# Designing a minibinder for a bacterial pyrophosphokinase

Target sequence: MILLAFGANLTSVHGEPITVLEKALELMPSLGISVRRRSSWYRTPAITPYAQPPYVNGVAVVEAALPPVELLQMLHRIEAMFGRVRRVRWGERIIDIDLLDYDGLVVPPVGRRGADAGLGQLPLALPHPGIPDRGFVLVPLAEVAPEWRHPVTGQGPEELLQRLQAAQGIGALAGIEKITA

Starting binder sequence: MAKILKQITVTVKNDGEDVTFKFQKVRFIDEDGEEKEAWRKGFGDSDSEEDYDNAYELLSEEKIRERIKRLIEKLKEFEFVEKIEVKEEEFEE

The predicted pose of the binder on its target:
């Protein structure tokens, strides 16, 4: 199962967050990425050291024939089309598209100069290391792919959500709201 | 081993960063040992022949050109897209 996470929170010349995310989804079939299932969009509070608008988040199940590294590069190219906002040191992207899982493949995060020194660095970490700690990923993931299991822990989205709530209380999911048409 | 025969590059010029999408026709040996030619389903960005052998779903000329046409049509819907350039290259056989 190939899983993508979507996020946007900035209104720009390209439109409102939902509009921008829908434009990104519309390109994907032309780039060899078939969207099989989509969650609802969710509004979530931004949690940063400075004030930001709320996020719109979602998760999709996709099919793609691209290897994991090339799929990630394609996702980065889709993001690049919408550009950045230059209000912070790095500039915030208009949209974020993350690769969460690729058929259960496990690729550990690349260390700076650890055991892999001289072998180059993969930009890829699978499953995405943020999944267990992010309500804005787990909530839409539980909607779209309740049968999914984390390839390392064996836990499903509902179990991971319950664990997150137990560890952080009601605040773990505070302000995450499904966006209804 | 796969070999790149042709490449179509779609370059999107916008008010941000220029973005390219590459589509490649490859020659490869299939699972029956026969030499075949086909277009890769997505874009390829690797110079390695190993990346082309079995990693990609392969498409006919007709299907890849239809996909590129739809990509260009969708890109033209975006008001921030200033220009779309298409370059076709053939490589030595």
């Amino acid at each position: 199962m190939i899983l993508l996470a979507f996020g946007a929170n900035l209104t720009s010349v390209h439109g409102e967050p939902i509009t921008v995310l829908e434009k990104a989804l519309e390109l994907m079939p032309s780039l060899g990425i078939s969207v099989r299932r989509r969650s609802s969009w969710y509004r979530t509070p931004a949690i940063t050291p400075y004030a930001q608008p709320p996020y719109v988040n979602g998760v999709a199940v996709v099919e793609a024939a691209l290897p994991p590294v090339e799929l990630l590069q394609m996702l980065h190219r889709i993001e690049a089309m919408f550009g950045r906002v230059r209000r912070v040191r790095w500039g915030e992207r208009i949209i974020d598209i993350d690769l969460l899982d690729y058929d259960g493949l496990v690729v550990p995060p690349v260390g700076r100069r650890g055991a892999d020194a001289g072998l180059g660095q993969l930009p890829l970490a699978l499953p995405h290391p943020g999944i267990p700690d992010r309500g804005f990923v787990l909530v839409p993931l539980a909607e779209v792919a309740p049968e999914w299991r984390h390839p390392v822990t064996g836990q499903g989205p509902e179990e991971l959500l319950q664990r997150l709530q137990a560890a952080q209380g009601i605040g773990a999911l505070a302000g995450i709201e499904k966006i209804t048409a | 081993m796969a070999k790149i025969l042709k490449q179509i590059t779609v370059t999107v010029k916008n008010d941000g960063e220029d973005v390219t999408f590459k589509f490649q026709k490859v020659r490869f040996i299939d699972e029956d040992g026969e030499e075949k030619e086909a277009w890769r389903k997505g874009f390829g960005d690797s110079d390695s022949e190993e990346d082309y052998d079995n990693a990609y779903e392969l498409l006919s000329e007709e299907k890849i050109r239809e996909r590129i046409k739809r990509l260009i049509e969708k890109l033209k819907e975006f008001e921030f897209v200033e220009k779309i350039e298409v370059k076709e290259e053939e490589f030595e056989e």

The target is 2-amino-4-hydroxy-6-hydroxymethyldihydropteridine pyrophosphokinase from Alphaproteobacteria, and the binder has 93 residues. The site is mostly helical. The target's Leu27, Leu31, Met74 and Met81 form a nonpolar patch, bordered by its Glu26, Glu70 and Arg77 and by loops carrying His14 and Pro67.

All structures and binding effects here are computed, and none is measured. Each step mutates the template, meaning the best design so far.

## Step 1: A55Y, L59Y, F91V

The binder's Ala55, in its first helix, rests on the target's Pro67. Its Leu59 and Phe91 make no lasting target contact. Do these mutations impair predicted binding?

Result: No, predicted binding is left intact, and the template stays. Tyr55 reaches the target's Pro67 and Pro68, the other two positions remain out of contact, and the binder's Arg67 gains a hydrogen bond to the backbone of target Pro29. These additions bring no clear benefit.

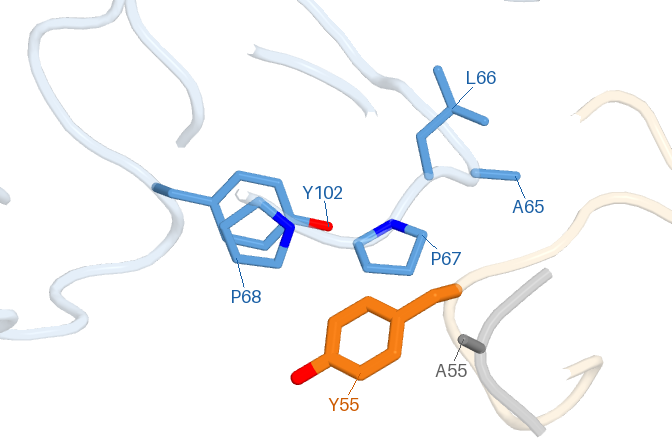
A55Y near the target's Pro67, Pro68 and Tyr102, with the old side chain gray, the new one orange and target residues blue. Only one of the repeated predictions is pictured each time, with dashes for its possible hydrogen bonds; only those that persist from model to model count as bonds in the text.

## Step 2: E77S, E79M, F80Y

The binder's Glu77 sits near the like-charged target Glu26, and its Glu79 has no regular partner. Its loop residue Phe80 lies against the target's His14, Met81 and Phe82. Is predicted binding tighter or looser after these mutations?

Result: Looser, with no reliable placement of the binder, so the template stays. Removing a repulsion ought to help, but tyrosine's hydroxyl may fit poorly in a largely nonpolar niche. The three effects cannot be separated.

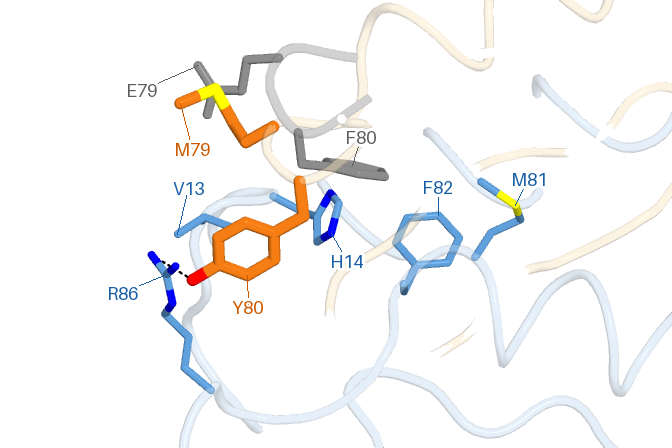
F80Y and E79M near the target's His14, Met81 and Phe82.

## Step 3: L71S, K74Y

In the binder's second helix, Leu71 covers the target's Leu27, Ser30 and Leu31, with a backbone hydrogen bond to Ser30. Binder Lys74 forms a salt bridge with target Glu26. Could these mutations weaken the modelled interaction?

Result: Yes, they likely weaken it, and both are dropped. The complex becomes uncertain, plausibly because serine is too small and polar to cover the leucines and tyrosine cannot replace the charge pair.

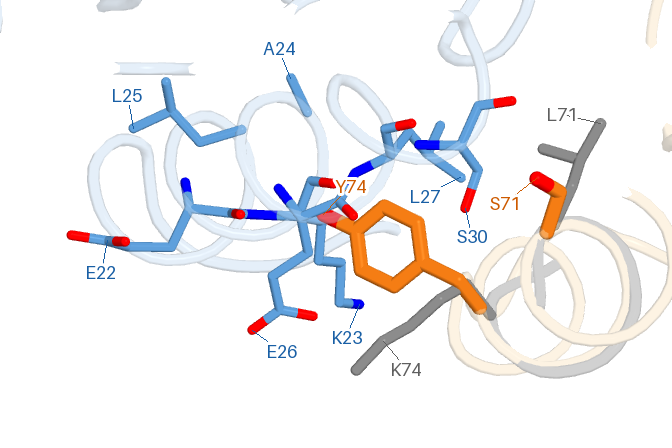
K74Y and L71S overlaid on the template's pose, by the target's Glu26, Leu27 and Ser30.

## Step 4: F43H, E57D, L71F

The binder's loop residue Phe43 lies on the target's Gln73, Met74 and Arg77. Binder Glu57 grazes target Ala65, and binder Leu71 covers target Leu27, Ser30 and Leu31. Do these mutations impair predicted binding?

Result: No, the prediction hardly moves, and the template stays. His43 touches the target's Glu70 instead, Asp57 meets its Ala65, and binder Phe21 adds contact with its Arg77. Phe71 keeps leucine's partners but not its hydrogen bond, suggesting room for another large nonpolar group.

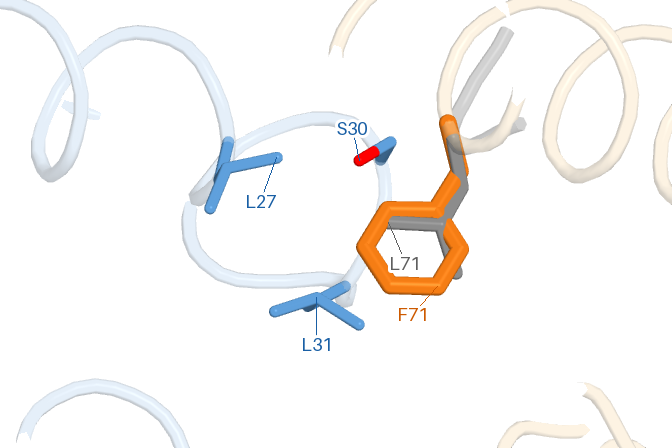
L71F against the target's Leu27, Ser30 and Leu31.

## Step 5: K41R, E57D

The binder's Lys41, on its third strand, touches the target's Gly32, while its Glu57 skims target Ala65. Tighter or looser predicted binding after these mutations?

Result: Neither, really, so the template is unchanged. Arg41 lies against the target's Leu31 and Leu66 and hydrogen-bonds to the Leu31 backbone. Asp57 meets target Ala65, but binder Ala55 leaves target Pro67. Gains and losses may cancel.

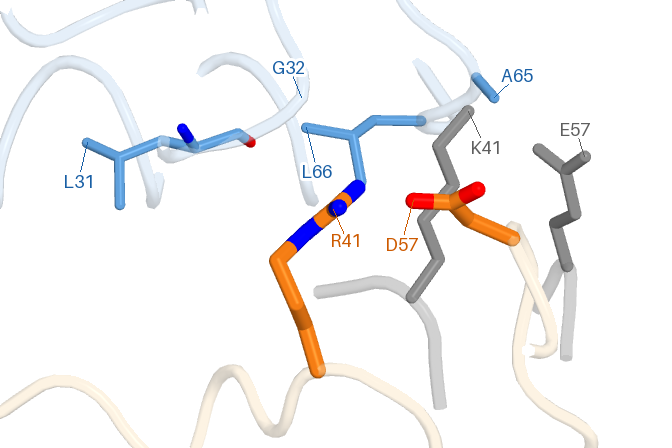
K41R and E57D by the target's Leu31, Ala65 and Leu66, with the old binder overlaid on the new pose.

## Step 6: F43M, L75F

The binder's Phe43 rests on the target's Gln73, Met74 and Arg77, and its helical Leu75 sits against target Leu27 and Met81. Could these mutations weaken the modelled interaction?

Result: Yes, they likely do; no convincing binding arrangement emerges, and the template stays. Position 43 has already accepted histidine, so crowding by Phe75 is a reasonable suspicion, though it is not tested alone.

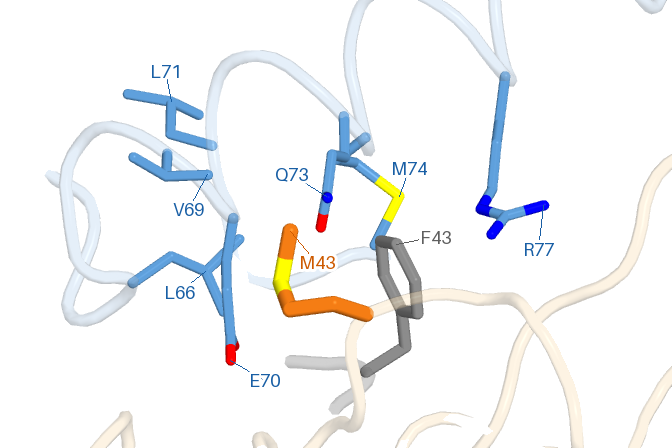
F43M overlaid on the template's pose, near the target's Gln73, Met74 and Arg77.

## Step 7: T20P, D51E, R67A

The binder's Thr20, on its second strand, brushes the target's Arg77. Binder Asp51 lies near the like-charged target Glu70, and binder Arg67 touches target Ser30. Do these mutations impair predicted binding?

Result: No, they improve it in the model, and all three enter the template. Pro20 presses against target Arg77 and accepts a hydrogen bond from it through the backbone. Glu51 and Ala67 have no persistent contacts. A firmer hold on the arginine and relief of the repulsion could both contribute.

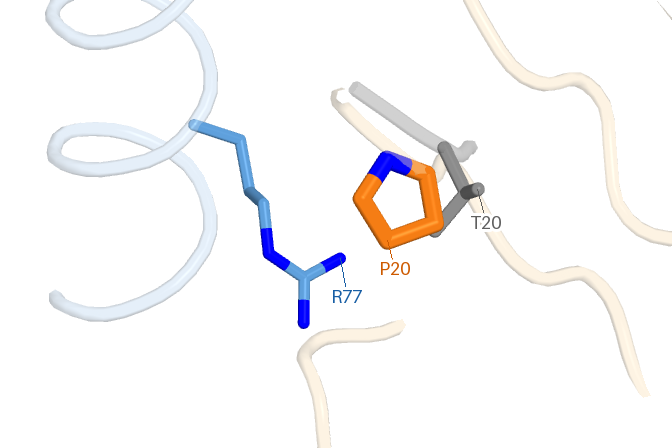
T20P beside the target's Arg77.

## Step 8: D45K, Y56F, K74L

The binder's Asp45 makes a salt bridge with target Arg77 and a backbone hydrogen bond to target Gln73. Its Tyr56 touches the target's Leu66, Pro67 and Glu70, hydrogen-bonding to the last. Its Lys74 now leans on target Leu27. Tighter or looser predicted binding?

Result: Looser, so the template stays. Lys45 loses its partners, and Phe56 keeps only Leu66 and Pro67. Leu74 touches target Glu26 and Leu27, and binder Phe78 reaches target Phe82. The added packing probably cannot repay the lost salt bridge and hydrogen bonds.

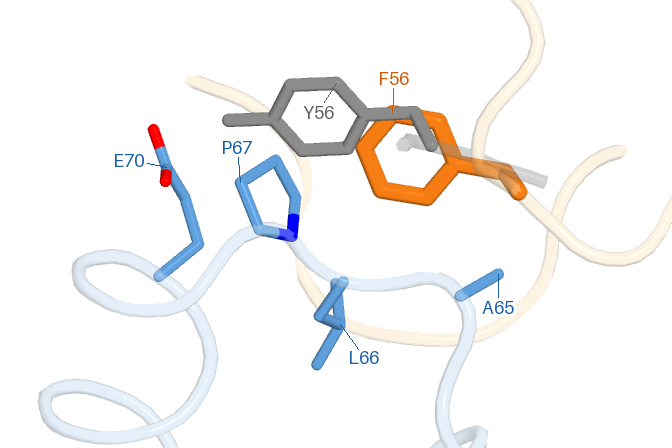
Y56F near the target's Leu66, Pro67 and Glu70.

## Step 9: E17Q, F21M, F80W

The binder's Glu17 grazes target Ala80. On the same strand, Phe21 spans the target's Leu31, Met74, Arg77 and Met81, while binder Phe80 meets target His14, Met81 and Phe82. Could these mutations weaken the modelled interaction?

Result: Yes, probably severely, and they are discarded. The binder has no dependable position. Methionine may fill the central patch less well than a flat ring, and tryptophan may be too bulky for its niche.

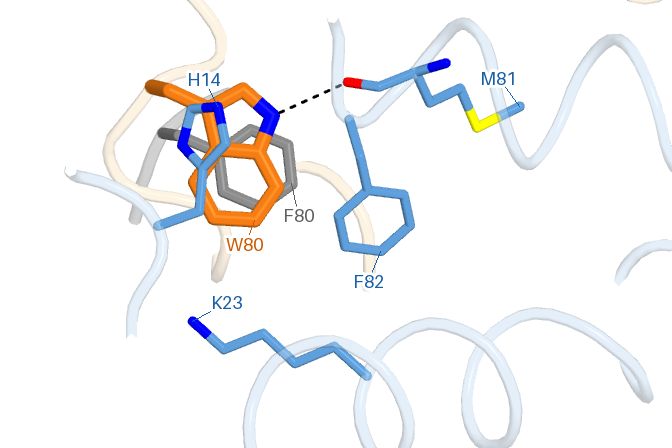
F80W among the target's His14, Met81 and Phe82.

## Step 10: F43A, A55Y

In this template, the binder's Phe43 touches target Glu70, and its Ala55 touches target Pro67. Do these mutations impair predicted binding?

Result: No, predicted binding improves, and both join the template. Ala43 makes a backbone hydrogen bond to target Glu70, and Tyr55 lies against target Pro67 and Tyr102. Binder Lys74 gains contact with target Glu26, while binder Asp15 loses a salt bridge to target Arg86. A smaller residue 43 may let the loop approach more closely. A55Y brought no gain in step 1, so its value may depend on the accompanying mutations.

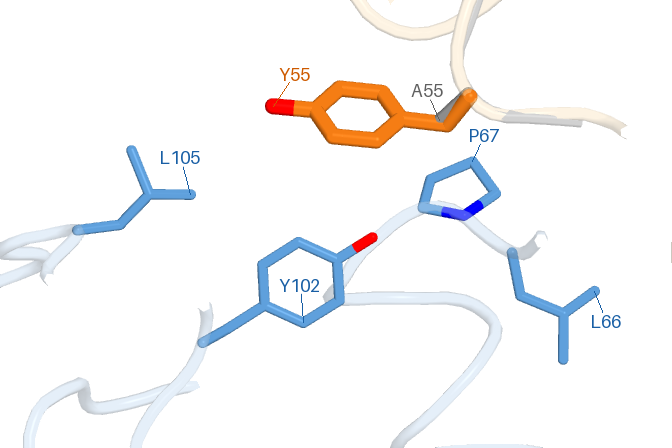
A55Y near the target's Pro67, Tyr102 and Leu105.

## Step 11: G44P, Y55Q

The binder's loop residue Gly44 only just reaches target Glu70, and its Tyr55 rests on target Pro67 and Tyr102. Tighter or looser predicted binding after these mutations?

Result: Looser, and the template stays. Pro44 remains at the fringe of Glu70, while Gln55 keeps Pro67 but loses Tyr102. The missing aromatic contact may matter, as may proline's restriction of the loop.

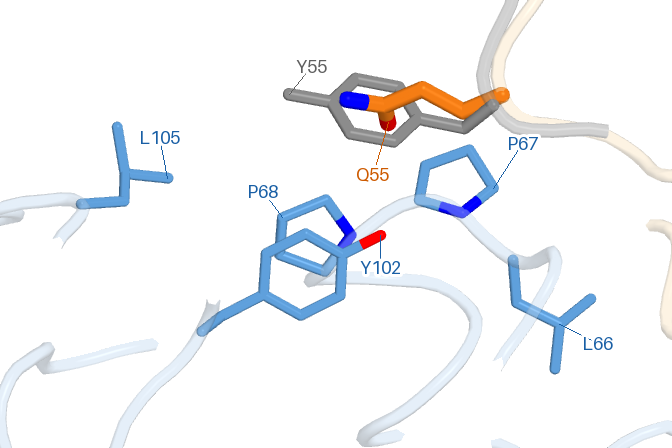
Y55Q near the target's Pro67 and Tyr102.

## Step 12: L71I, F78M

The binder's Leu71 covers target Ser30 and Leu31. Its loop residue Phe78 lies on the target's Lys23, Leu27 and Met81. Could these mutations weaken the modelled interaction?

Result: Yes, likely by a lot, and neither is kept. The binding geometry becomes unreliable although both replacements are nonpolar. Shape may explain this: isoleucine branches close to the helix backbone, and methionine lacks a broad ring face.

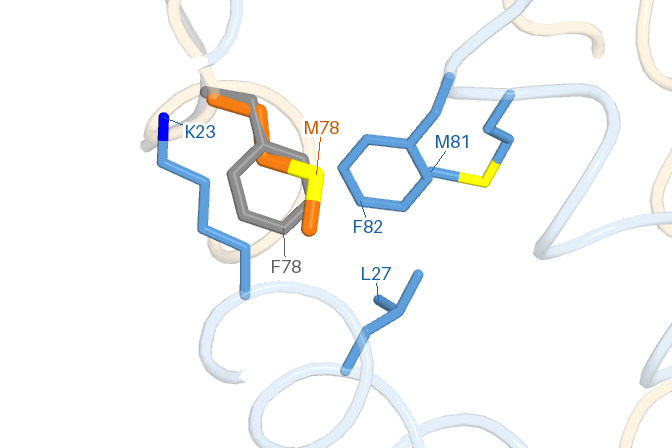
F78M by the target's Lys23, Leu27 and Met81.

## Step 13: K41I, G44L

The binder's Lys41 makes only glancing contact with the target's Pro29 to Gly32 and Leu66. Its Gly44 skims target Glu70. Do these mutations impair predicted binding?

Result: No, they greatly improve the prediction, and both enter the template. Ile41 nestles against target Leu31 and Leu66. Leu44 rests on target Glu70 and hydrogen-bonds to it through the backbone. Binder Ala43 adds packing on Glu70 and a backbone hydrogen bond to target Arg77, though binder Lys22 comes near that like charge. Filling two loosely occupied spots with nonpolar groups probably seats this segment better.

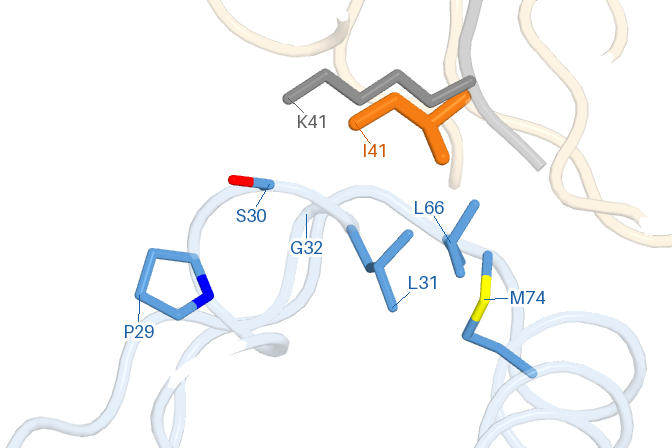
K41I near the target's Leu31, Leu66 and Met74.

## Step 14: V12W, F80N

The binder's Val12, on its first strand, brushes target Met81. Its Phe80 sits against target His14, Met81 and Phe82. Tighter or looser predicted binding?

Result: Much looser, with no trustworthy arrangement of the complex, so the template stays. Asparagine probably leaves the nonpolar niche unfilled, and Trp12 may crowd Met81.

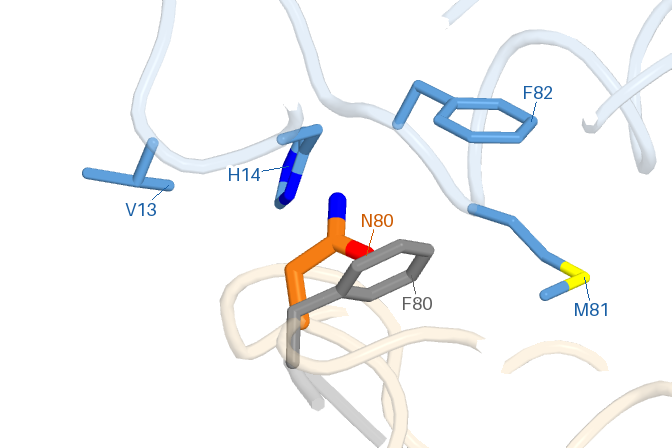
F80N overlaid on the template's pose, by the target's His14, Met81 and Phe82.

## Step 15: N14V, E17Q, G42A

The binder's Asn14 hydrogen-bonds to the backbone of target Met81, and its Glu17 grazes target Ala80. Its strand residue Gly42 lightly touches target Leu66, Glu70 and Met74. Could these mutations weaken the modelled interaction?

Result: Unlikely; they should strengthen it, and all three join the template. Val14 packs against Met81, Gln17 has no lasting contact, and Ala42 remains peripheral. Binder Phe78 leaves Met81, and the repulsion between binder Lys22 and target Arg77 disappears. Valine and alanine may also suit the strands better than the residues they replace, though no mutation can take sole credit.

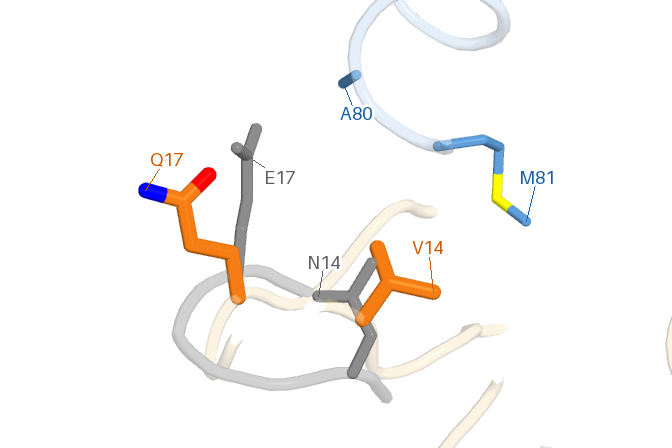
N14V and E17Q near the target's Ala80 and Met81.

## Step 16: I41L, K74S

The binder's Ile41 sits against target Leu31 and Leu66. Its Lys74 lies along target Glu26 and Leu27, forming a salt bridge with the glutamate. Do these mutations impair predicted binding?

Result: Yes, predicted binding is badly impaired, and the template stays. The binder shifts, carrying Leu41 to target Gln73, Met74 and Arg77, while Ser74 hydrogen-bonds to target Ser30. Other contacts form, but binder Pro20 loses its packing on Arg77, and binder Ala43 its hydrogen bond to target Glu70. Losing the salt bridge, changing the shape at 41, or both may unseat the binder.

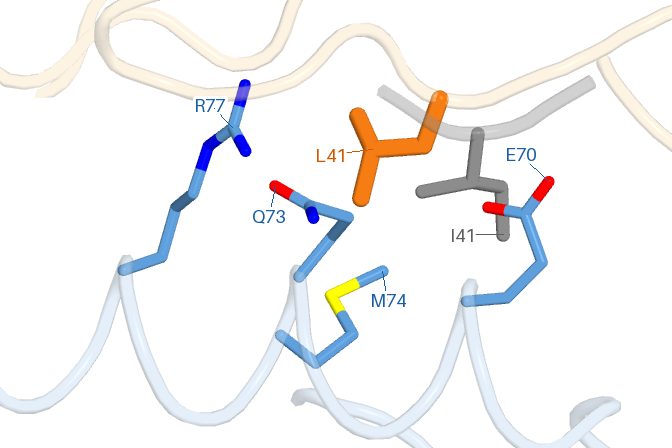
I41L near the target's Gln73, Met74 and Arg77, with the old binder overlaid on the new pose.

## Step 17: A2V, D15N, E57K

The binder's Ala2 has no regular target contact, and its Asp15 skims target His14, Phe82 and Gly83. Its Glu57 touches target Ala65, with a hydrogen bond between their backbones. Tighter or looser predicted binding?

Result: Neither, really, and the template stays. Val2 and Asn15 make no steady contacts. Lys57 keeps both interactions with Ala65, probably because a backbone bond depends little on side-chain charge.

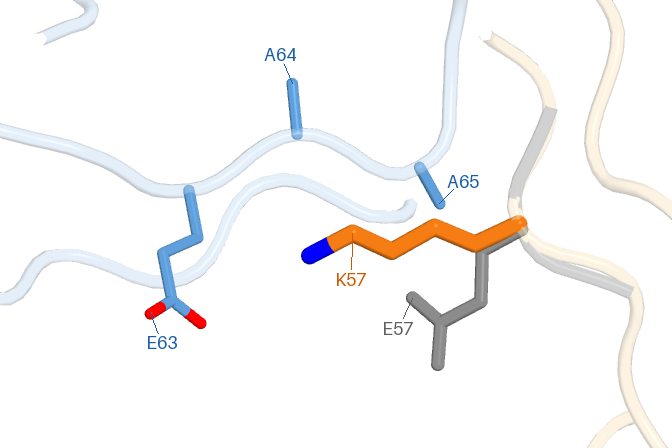
E57K beside the target's Ala64 and Ala65.

## The final design

The best design is the template from step 15, carrying N14V, E17Q, T20P, K41I, G42A, F43A, G44L, D51E, A55Y and R67A. Its modelled interface is confident, and its predicted binding is far better than the starting binder's.

Final sequence: MAKILKQITVTVKVDGQDVPFKFQKVRFIDEDGEEKEAWRIAALDSDSEEEYDNYYELLSEEKIREAIKRLIEKLKEFEFVEKIEVKEEEFEE

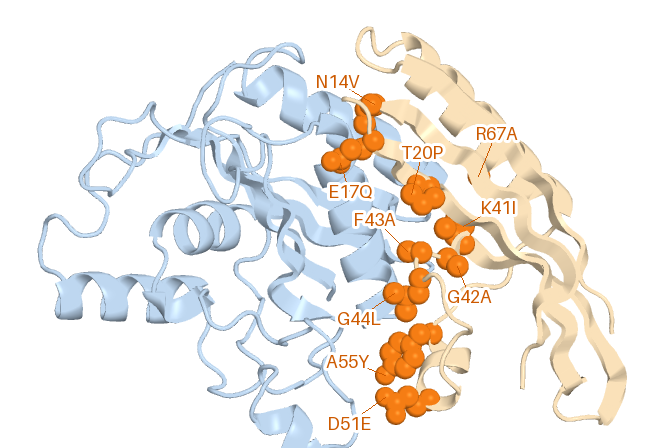
The final complex, with the target pale blue, the binder pale orange and side chains that differ from the start as orange spheres.

## What this target wants

Mutations always came in groups, so preferences at single positions are inferences.

The predictions favor close nonpolar cover of the target's Leu27, Leu31, Met74 and Met81. Binder Phe21, Leu71, Leu75, Phe78 and Phe80 supply it, with valines at 12 and 14 beside Met81. Binder Ile41 extends the cover to target Leu66, and Tyr55 to target Pro67 and Tyr102.

Around the target's Glu70 and Arg77, the predictions favor backbone hydrogen bonds from binder Pro20, a small Ala43 and a nonpolar Leu44. They also favor keeping three polar pairs: binder Asp45 with target Arg77, binder Tyr56 with target Glu70, and binder Lys74 with target Glu26. Binder position 57 accepts either charge.

The changes to avoid are those that break these pairs or reshape the central nonpolar residues. Every variant replacing binder Phe21, Lys74, Leu75, Phe78 or Phe80 has weaker predicted binding, even when the substitution looks conservative.